Biochemist: The target is a Mediator of RNA polymerase II transcription subunit from Arabidopsis thaliana: MENENGDDWREEVFQKLRSMRERYLPHVTDVYQRLADKLNHEESLPQQQRSKHFDKFQSMKTNIEQLIQVLSLRKRNIMPILKDCRWDYYEKRIIYFLITLRTGWEDSTAKAASRSVS

The starting antibody Fv, numbered sequentially along each chain, is: VH: EVQLQQPGPVLVKPGASVRMSCKASGYTFTEHSMNWVKQSHGKSLEWIGIINPKNGNTKYNQKFKGKATLTVDTSSSTAYMELNSLTSEDSAVYYCTRLFNLFSSEGPTDYWGQGTSVTVSS VL: DVVLTQTPLSLPVNIGDQASISCKSTKSLVNFLDFNNLDWYLQKPGQSPQLLIYLASNRYSGVPDRFSGSGSGTDFTLKISRVEAEDLGVYYCFQNYNLRTFGSGTKLEIK

Folding the sequences together gives this model.
């Protein structure tokens, strides 16, 4: 079977990303904005007055920025480095992340939802 | 072929401002953000900031907020950086460098201008 | 702030030698997709920097295969399997994961 390998895998990745974008991008963008607002306030403070979790939240914000950018890729911009990415694994990671951060009920429902996805 | 053209060396007086250009060619200017980098005495490299030419949005290294101002003119495919209130510590080579669109708007930079040497004479 | 510390600061070599340059980060550079946000640049004498390696291990277009990058998390290495005269200059690591910072630089020079 002779396929155009460069185009076949790129289309497969694009379809997975499009599916994930449609389901998660609005939620991921909302989380990003909340983190950005919190961190912008804390960046104006002296280092001694910042939350002990400031560095953790900064890393989370950077992760979300990169995730939003990946989810928003056009097919032609999908680089080979994404060819063999474990998208099913990372999709579950995204779901767990969103449930954990959006909890009004952060207890057993977040843990149960994470297990049911796996 | 992608090129970023920067002006040659400039000599400026303390307290003055300088505005330097970065004229882009060989690619669609609005599809790549432009970064600016300072290199003091051919050693350390410091990121100054980034500008998105589609909307003019900027992000600065905190060290350079109030010192550097980034703008673009999309009709001429040119990015600009203005440095104000110059002191001898601002003497350096300043590069413009194009974002490599690895994740659309994140990544390293792949093309660099030749740099503009700024000397602030006392 | 993320600090990138390179060792050695100067690396004298003969043409044909292997070279190895270390970059250590004060914070992990791995993202949500397990990519390491660490890049390598070469600045040849009198020139602007040029991109060699992105995301720890991927060669940029046109970079010879004698250049290889490795590492993860906080510890990264650039290797040159057989140094050529055109490889001489200053090597910088760079991260864009938590703000943007450059390493201290490593000068590759002839013995």
């Amino acid at each position: 079977m002779e396929n155009e390998n460069g185009d076949d895998w790129r289309e497969e990745v694009f379809q997975k990303l499009r599916s994930m974008r449609e389901r998660y991008l609005p939620h991921v963008t909302d989380v990003y904005q909340r983190l950005a607002d919190k961190l912008n306030h804390e960046e104006s403070l002296p280092q001694q007055q910042r939350s002990k979790h400031f560095d953790k939240f900064q890393s989370m914000k950077t992760n979300i920025e990169q995730l939003i950018q990946v989810l928003s890729l056009r097919k032609r911009n999908i680089m080979p480095i994404l060819k063999d990415c474990r998208w099913d694994y990372y999709e579950k990671r995204i779901i767990y992340f969103l449930i954990t951060l959006r909890t009004g009920w952060e207890d057993s429902t977040a843990k149960a939802a994470s297990r049911s996805v796996s | 072929e992608v090129q970023l053209q920067q002006p040659g060396p400039v000599l400026v007086k303390p307290g003055a401002s300088v505005r330097m250009s970065c004229k882009a060619s060989g690619y669609t200017f609005t599809e790549h953000s432009m970064n600016w980098v300072k290199q003091s005495h051919g050693k350390s490299l410091e990121w100054i900031g980034i500008i998105n030419p589609k909307n003019g949005n900027t992000k600065y290294n905190q060290k350079f907020k109030g010192k550097a101002t980034l703008t673009v003119d999309t009709s001429s495919s040119t990015a600009y950086m203005e440095l104000n209130s110059l002191t001898s510590e601002d003497s350096a080579v300043y590069y413009c460098t194009r974002l490599f669109n690895l994740f659309s708007s994140e990544g390293p930079t792949d093309y660099w201008g030749q740099g503009t040497s700024v000397t602030v004479s006392s | 702030d993320v600090v990138l510390t390179q060792t050695p600061l100067s690396l004298p070599v003969n043409i044909g030698d292997q070279a190895s340059i270390s970059c250590k980060s004060t914070k992990s550079l791995v993202n949500f997709l397990d990519f390491n946000n660490l890049d390598w640049y070469l600045q040849k004498p009198g020139q602007s920097p040029q991109l060699l390696i992105y995301l720890a291990s991927n060669r940029y277009s046109g970079v010879p295969d004698r250049f290889s990058g490795s590492g993860s998390g906080t510890d990264f290495t650039l290797k040159i399997s057989r140094v050529e005269a055109e490889d001489l200059g200053v090597y910088y690591c760079f991260q864009n994961y938590n703000l943007r910072t450059f390493g201290s630089g490593t000068k590759l020079e002839i013995k």

Structural biologist: All structures and binding effects here are computed by a model, not measured.

Biochemist: What happens with VL Leu55 to Asn? The leucine packs on the target's Ile81.

Structural biologist: Predicted affinity falls sharply. No reliable pose emerges, but a polar amide probably makes a poor partner for isoleucine.

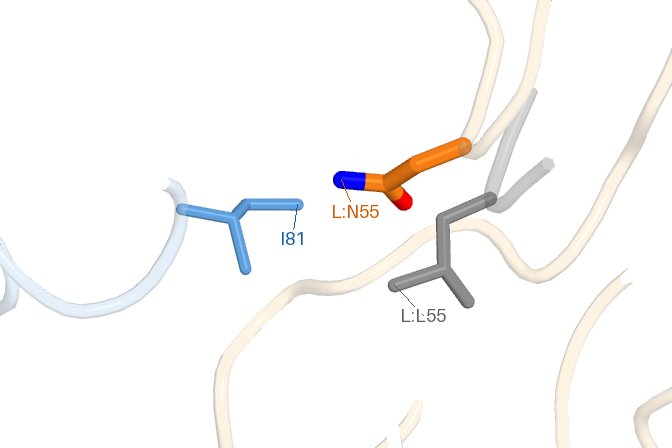
VL Leu55 to Asn beside target Ile81, with the old side chain gray, the new orange and target residues blue. In every panel, a dashed line is a polar contact in that particular model; a bond that most other predictions lack is treated as absent in the text.

Biochemist: And VL Tyr97 to Phe? The tyrosine lies against the target's Thr62 and Asn63, hydrogen-bonding to both.

Structural biologist: The modelled interface improves, making this the incumbent. Phenylalanine loses the Asn63 bond, keeps the rest and adds packing on target Ser59. Apparently the ring matters and the hydroxyl is dispensable.

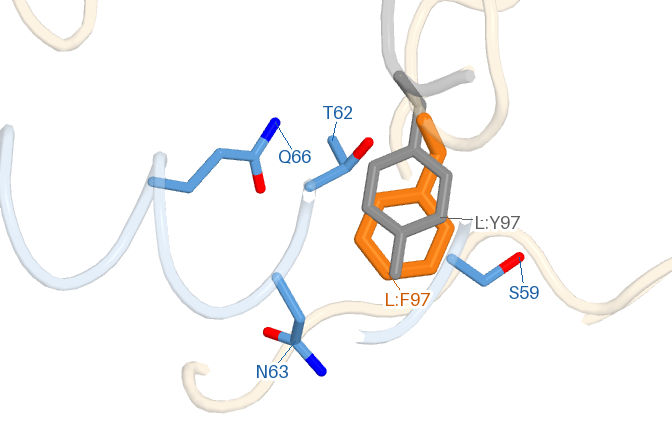
VL Tyr97 to Phe, with target Ser59, Thr62 and Asn63.

Biochemist: Take VL Phe32 to Leu, Phe35 to Asn and Leu55 to Val. VL Phe32 contacts the target's Asn63, Arg93 and Phe97; VL Phe35 covers target Ile81 and Leu82; VL Leu55 grazes Ile81.

Structural biologist: Together they are predicted to weaken binding greatly. The leucine preserves its position's contacts and valine packs on Ile81, but asparagine scarcely reaches it. Uncovering that hydrophobic patch may be responsible.

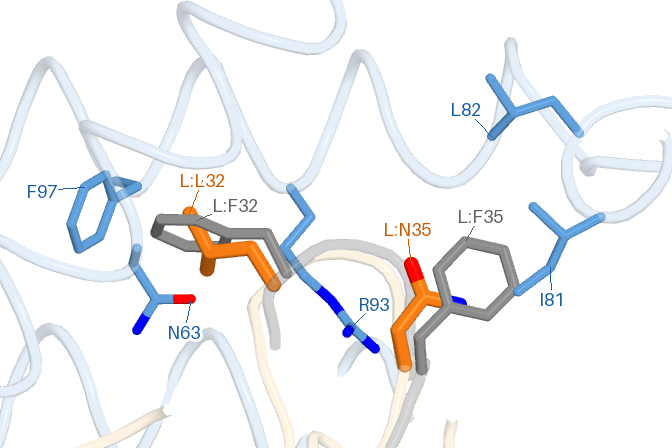
VL Phe32 to Leu and Phe35 to Asn, with target Asn63, Ile81, Leu82 and Arg93.

Biochemist: What about VH Leu102 to Asp, VH Phe103 to Val and VL Leu33 to Gln? Respectively, they brush target Met79, pack on Val70, and nestle against Val70, Trp87 and Tyr90.

Structural biologist: This mutant is far less likely to bind, by the model, and has no dependable pose. Each change shrinks or polarizes a hydrophobic contact, so any could contribute.

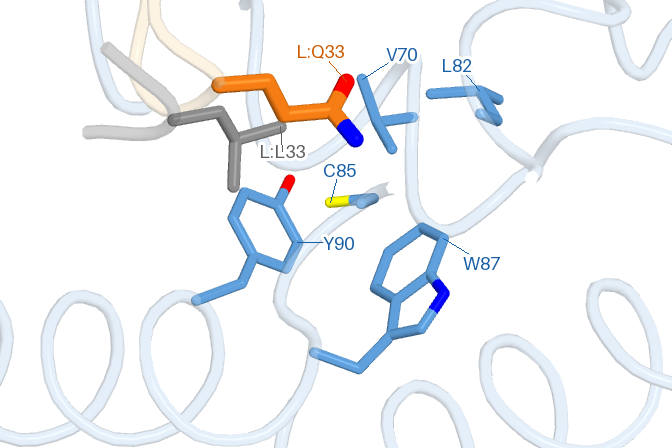
VL Leu33 to Gln, with target Val70, Trp87 and Tyr90.

Biochemist: How do VL Lys27 to Asn and Asn58 to Leu fare? They currently rest on the target's Asp55 and Ile81, respectively.

Structural biologist: Predicted affinity hardly moves, so the incumbent stays. The new asparagine loses steady contact and leucine only skims Ile81, while VL Phe32 gains target Leu67. Neither original contact seems essential.

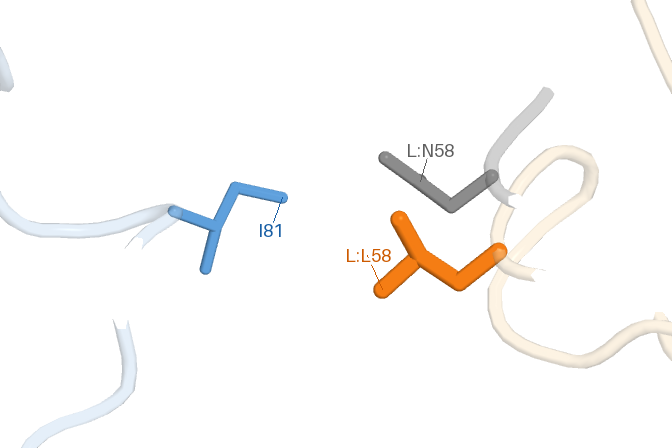
VL Asn58 to Leu beside target Ile81.

Biochemist: Consider VH Phe100 to Leu, VL Asn31 to Gln and VL Asp34 to Asn. On the target, the phenylalanine packs on Met79, the asparagine hydrogen-bonds to Gln66, and the aspartate bonds to Tyr90 and salt-bridges Arg93.

Structural biologist: The modelled interface deteriorates badly, leaving no trustworthy pose. Neutralizing Arg93's partner is a plausible cause, though it isn't isolated.

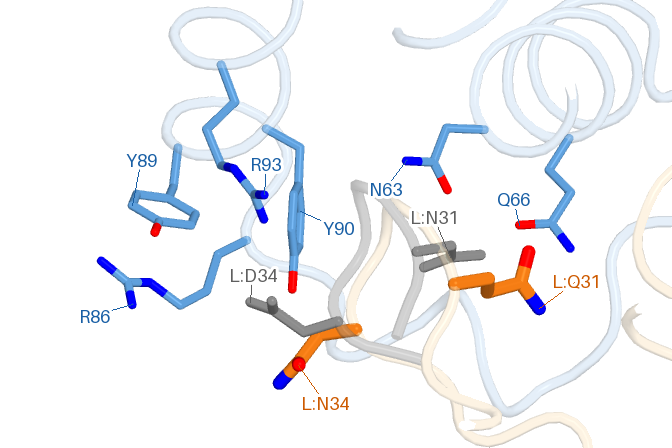
VL Asp34 to Asn and Asn31 to Gln, with target Gln66, Tyr90 and Arg93.

Biochemist: What of VH Asn101 to Leu, where the asparagine grazes target Met79, with VL Phe35 to Arg, where the ring covers Ile81 and Leu82?

Structural biologist: The pair is expected to reduce affinity severely. Without a credible pose, I can only suspect that a charge suits that greasy patch poorly.

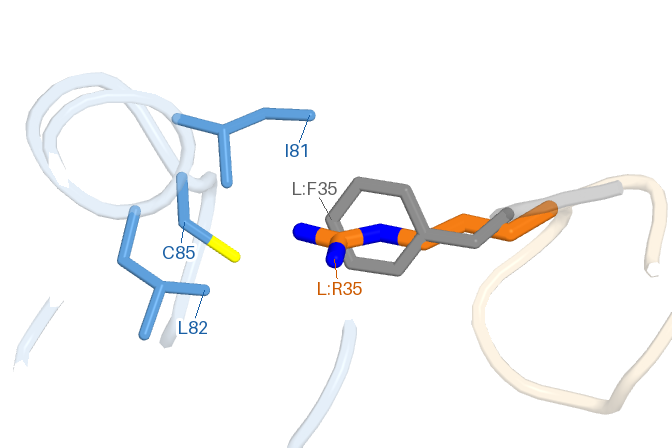
VL Phe35 to Arg, with target Ile81 and Leu82.

Biochemist: Suppose VL Phe35, on that same patch, goes to Ile, and VL Leu99, just touching target Gln58, to Thr?

Structural biologist: Predicted affinity falls. Isoleucine barely reaches Ile81 and Leu82, and threonine makes no lasting contact, although VL Phe32 picks up target Leu67. The patch may need the ring's reach as well as hydrophobicity.

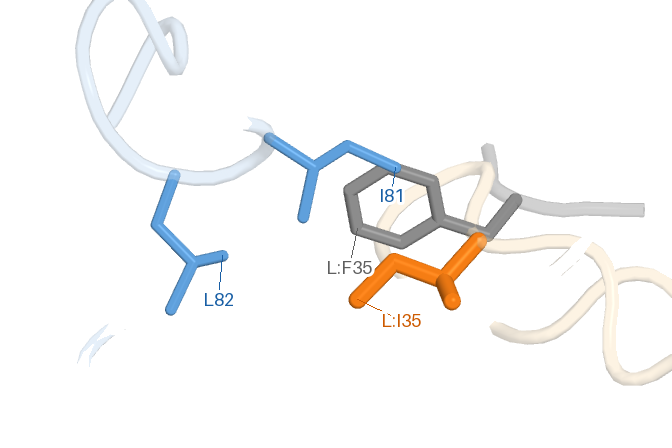
VL Phe35 to Ile, with target Ile81 and Leu82.

Biochemist: And VL Leu33 to Pro alone? Besides packing on the target's Val70, Trp87 and Tyr90, the leucine makes a backbone hydrogen bond to Tyr90.

Structural biologist: That is predicted to weaken binding drastically, with no convincing pose. Proline lacks an amide hydrogen and restricts the backbone, so it could disrupt both bond and loop.

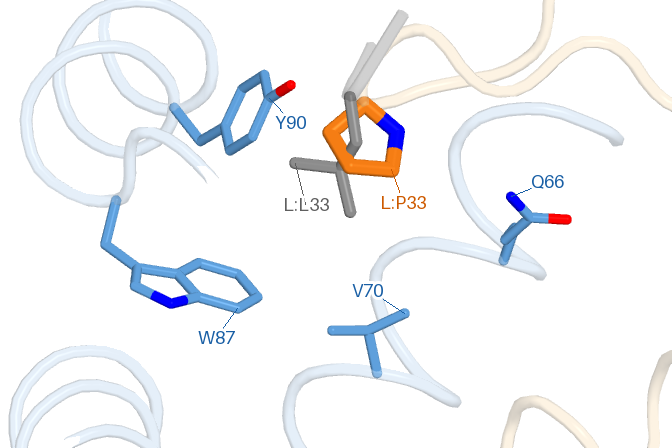
VL Leu33 to Pro, with target Val70, Trp87 and Tyr90.

Biochemist: How about VH Glu31 to Asn, VL Asp34 to Asn and VL Phe97 back to Tyr? The glutamate skims target Arg74 and Arg76, the aspartate holds Tyr90 and Arg93, and the ring lies on Ser59, Thr62 and Asn63.

Structural biologist: Predicted affinity drops steeply, and the pose becomes uncertain. Removing acids near target arginines and undoing an earlier gain could all contribute.

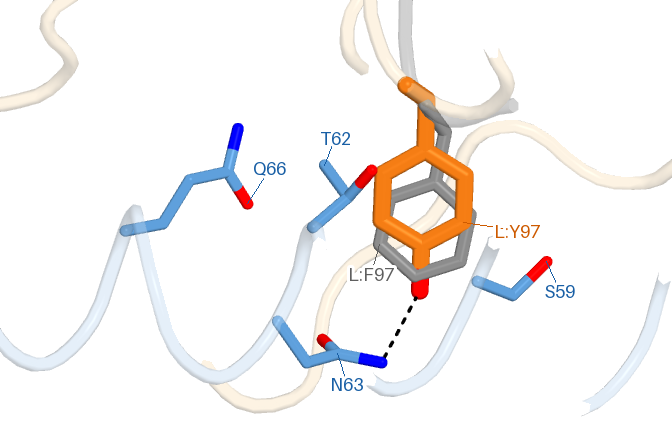
VL Phe97 to Tyr, with target Ser59, Thr62 and Asn63.

Biochemist: Now VH Ser104 to Thr, VL Asn31 to Ile and VL Leu33 to Ile. The serine brushes target Gln69 and Leu73, the asparagine bonds to Gln66, and the leucine meets Val70, Trp87 and Tyr90.

Structural biologist: The modelled interface deteriorates markedly. Threonine packs on Gln69, VL Ile31 trades the Gln66 hydrogen bond for packing, and VL Ile33 retains only Tyr90. Extra packing elsewhere apparently cannot compensate, and the lost bond is one suspect.

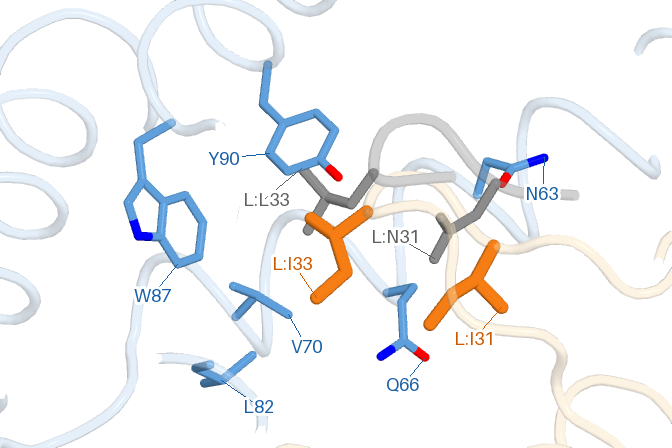
VL Leu33 to Ile and Asn31 to Ile, with target Gln66, Val70, Trp87 and Tyr90.

Biochemist: What does VL Asn98 to Tyr do? The asparagine hydrogen-bonds to the target's Ser59 and the backbone of Asp55.

Structural biologist: Predicted affinity is essentially unchanged, and the incumbent stands. Tyrosine keeps a Ser59 bond and packs on Gln58 and Ser59, perhaps offsetting the lost Asp55 bond.

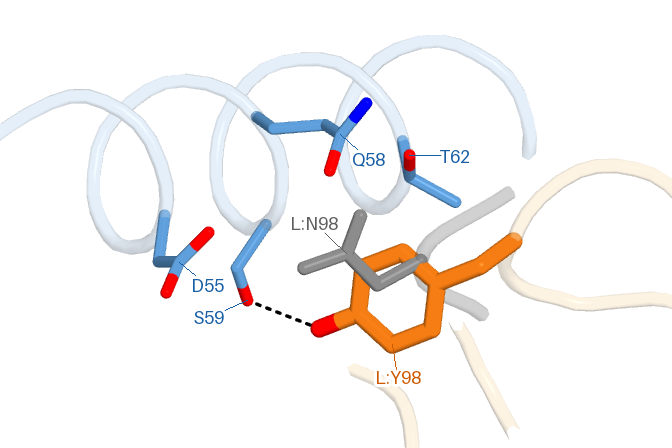
VL Asn98 to Tyr, with target Asp55, Gln58 and Ser59.

Biochemist: And the same VL Asn98, with those bonds, to Asp?

Structural biologist: This is expected to reduce affinity. Both bonds vanish, leaving glancing contact with target Gln58 and Thr62. Unlike asparagine or tyrosine, aspartate's side chain cannot donate a hydrogen bond, and target Asp55 may repel it.

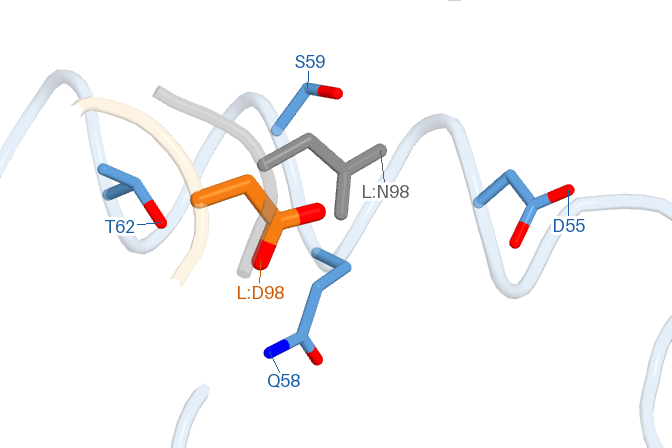
VL Asn98 to Asp, with target Asp55, Gln58 and Thr62.

Biochemist: Take VH Leu102 to Val with VH Pro108 to Gly. The leucine grazes target Met79; the proline has no steady contact.

Structural biologist: The pair is predicted to strengthen binding and becomes the incumbent. Valine packs on target Met79 and Leu82, and VH Ser105 gains hydrogen bonds to Asn77 and the Arg74 backbone, though VL Phe32 loses some packing. Glycine makes no stable contact but may let CDR-H3 resettle.

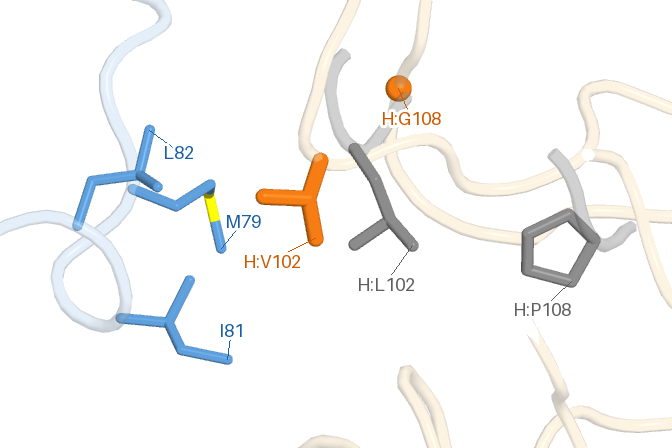
VH Leu102 to Val and Pro108 to Gly, with target Met79 and Leu82.

Biochemist: What about VH Gly107 to Asn, VL Leu33 to Ile and VL Asn98 to Tyr? The glycine has no steady partner, the leucine meets target Val70, Trp87 and Tyr90, and the asparagine now only brushes Gln58 and Thr62.

Structural biologist: Predicted affinity rises, and all three are kept. VH Asn107 hydrogen-bonds to target Asn77's side chain and backbone. Isoleucine holds Trp87 and Tyr90 but loses Val70, while tyrosine packs on Gln58, Ser59 and Thr62 and bonds to Ser59. VH Val102 stops packing on Met79. The Asn77 bonds may drive the gain, but no change is isolated here.

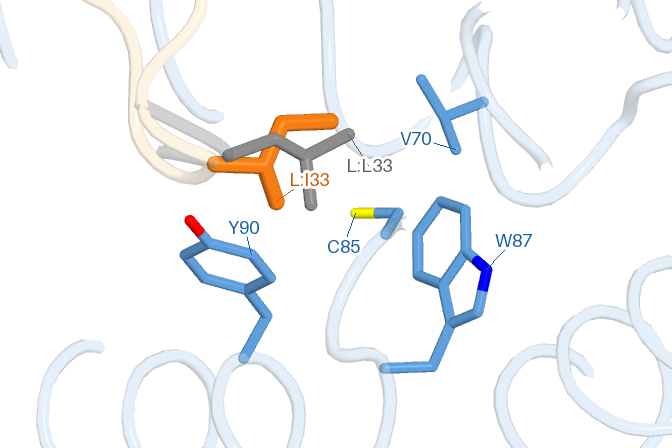
VL Leu33 to Ile, with target Val70, Trp87 and Tyr90.

Biochemist: Which design is best overall?

Structural biologist: This mutant, modelled with confidence and far more likely to bind than the start. It carries VH Val102, Asn107 and Gly108 with VL Ile33, Phe97 and Tyr98: VH: EVQLQQPGPVLVKPGASVRMSCKASGYTFTEHSMNWVKQSHGKSLEWIGIINPKNGNTKYNQKFKGKATLTVDTSSSTAYMELNSLTSEDSAVYYCTRLFNVFSSENGTDYWGQGTSVTVSS VL: DVVLTQTPLSLPVNIGDQASISCKSTKSLVNFIDFNNLDWYLQKPGQSPQLLIYLASNRYSGVPDRFSGSGSGTDFTLKISRVEAEDLGVYYCFQNFYLRTFGSGTKLEIK

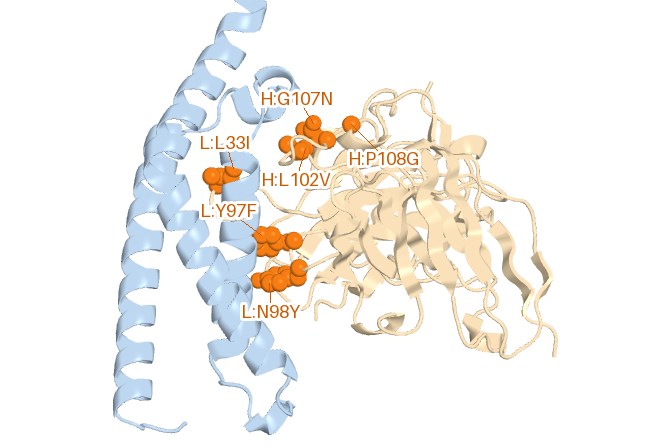
The final complex, target pale blue and binder pale orange, with changed side chains as orange spheres.

Biochemist: So what does this target want?

Structural biologist: The predictions favor hydrophobic cover: VL Phe35 and Leu55 over the target's Ile81 and Leu82 patch, leucine or isoleucine at VL 33 against Trp87 and Tyr90, and rings at VL 32, VL 97, VH 100 and VH 103. They also favor polar partners: VL Asp34 for target Arg93, VL Asn31 for Gln66, and VH Ser105 and Asn107 around Asn77. Much of this rests on combined changes. The clearest things to avoid are asparagine at VL 55, proline at VL 33 and aspartate at VL 98.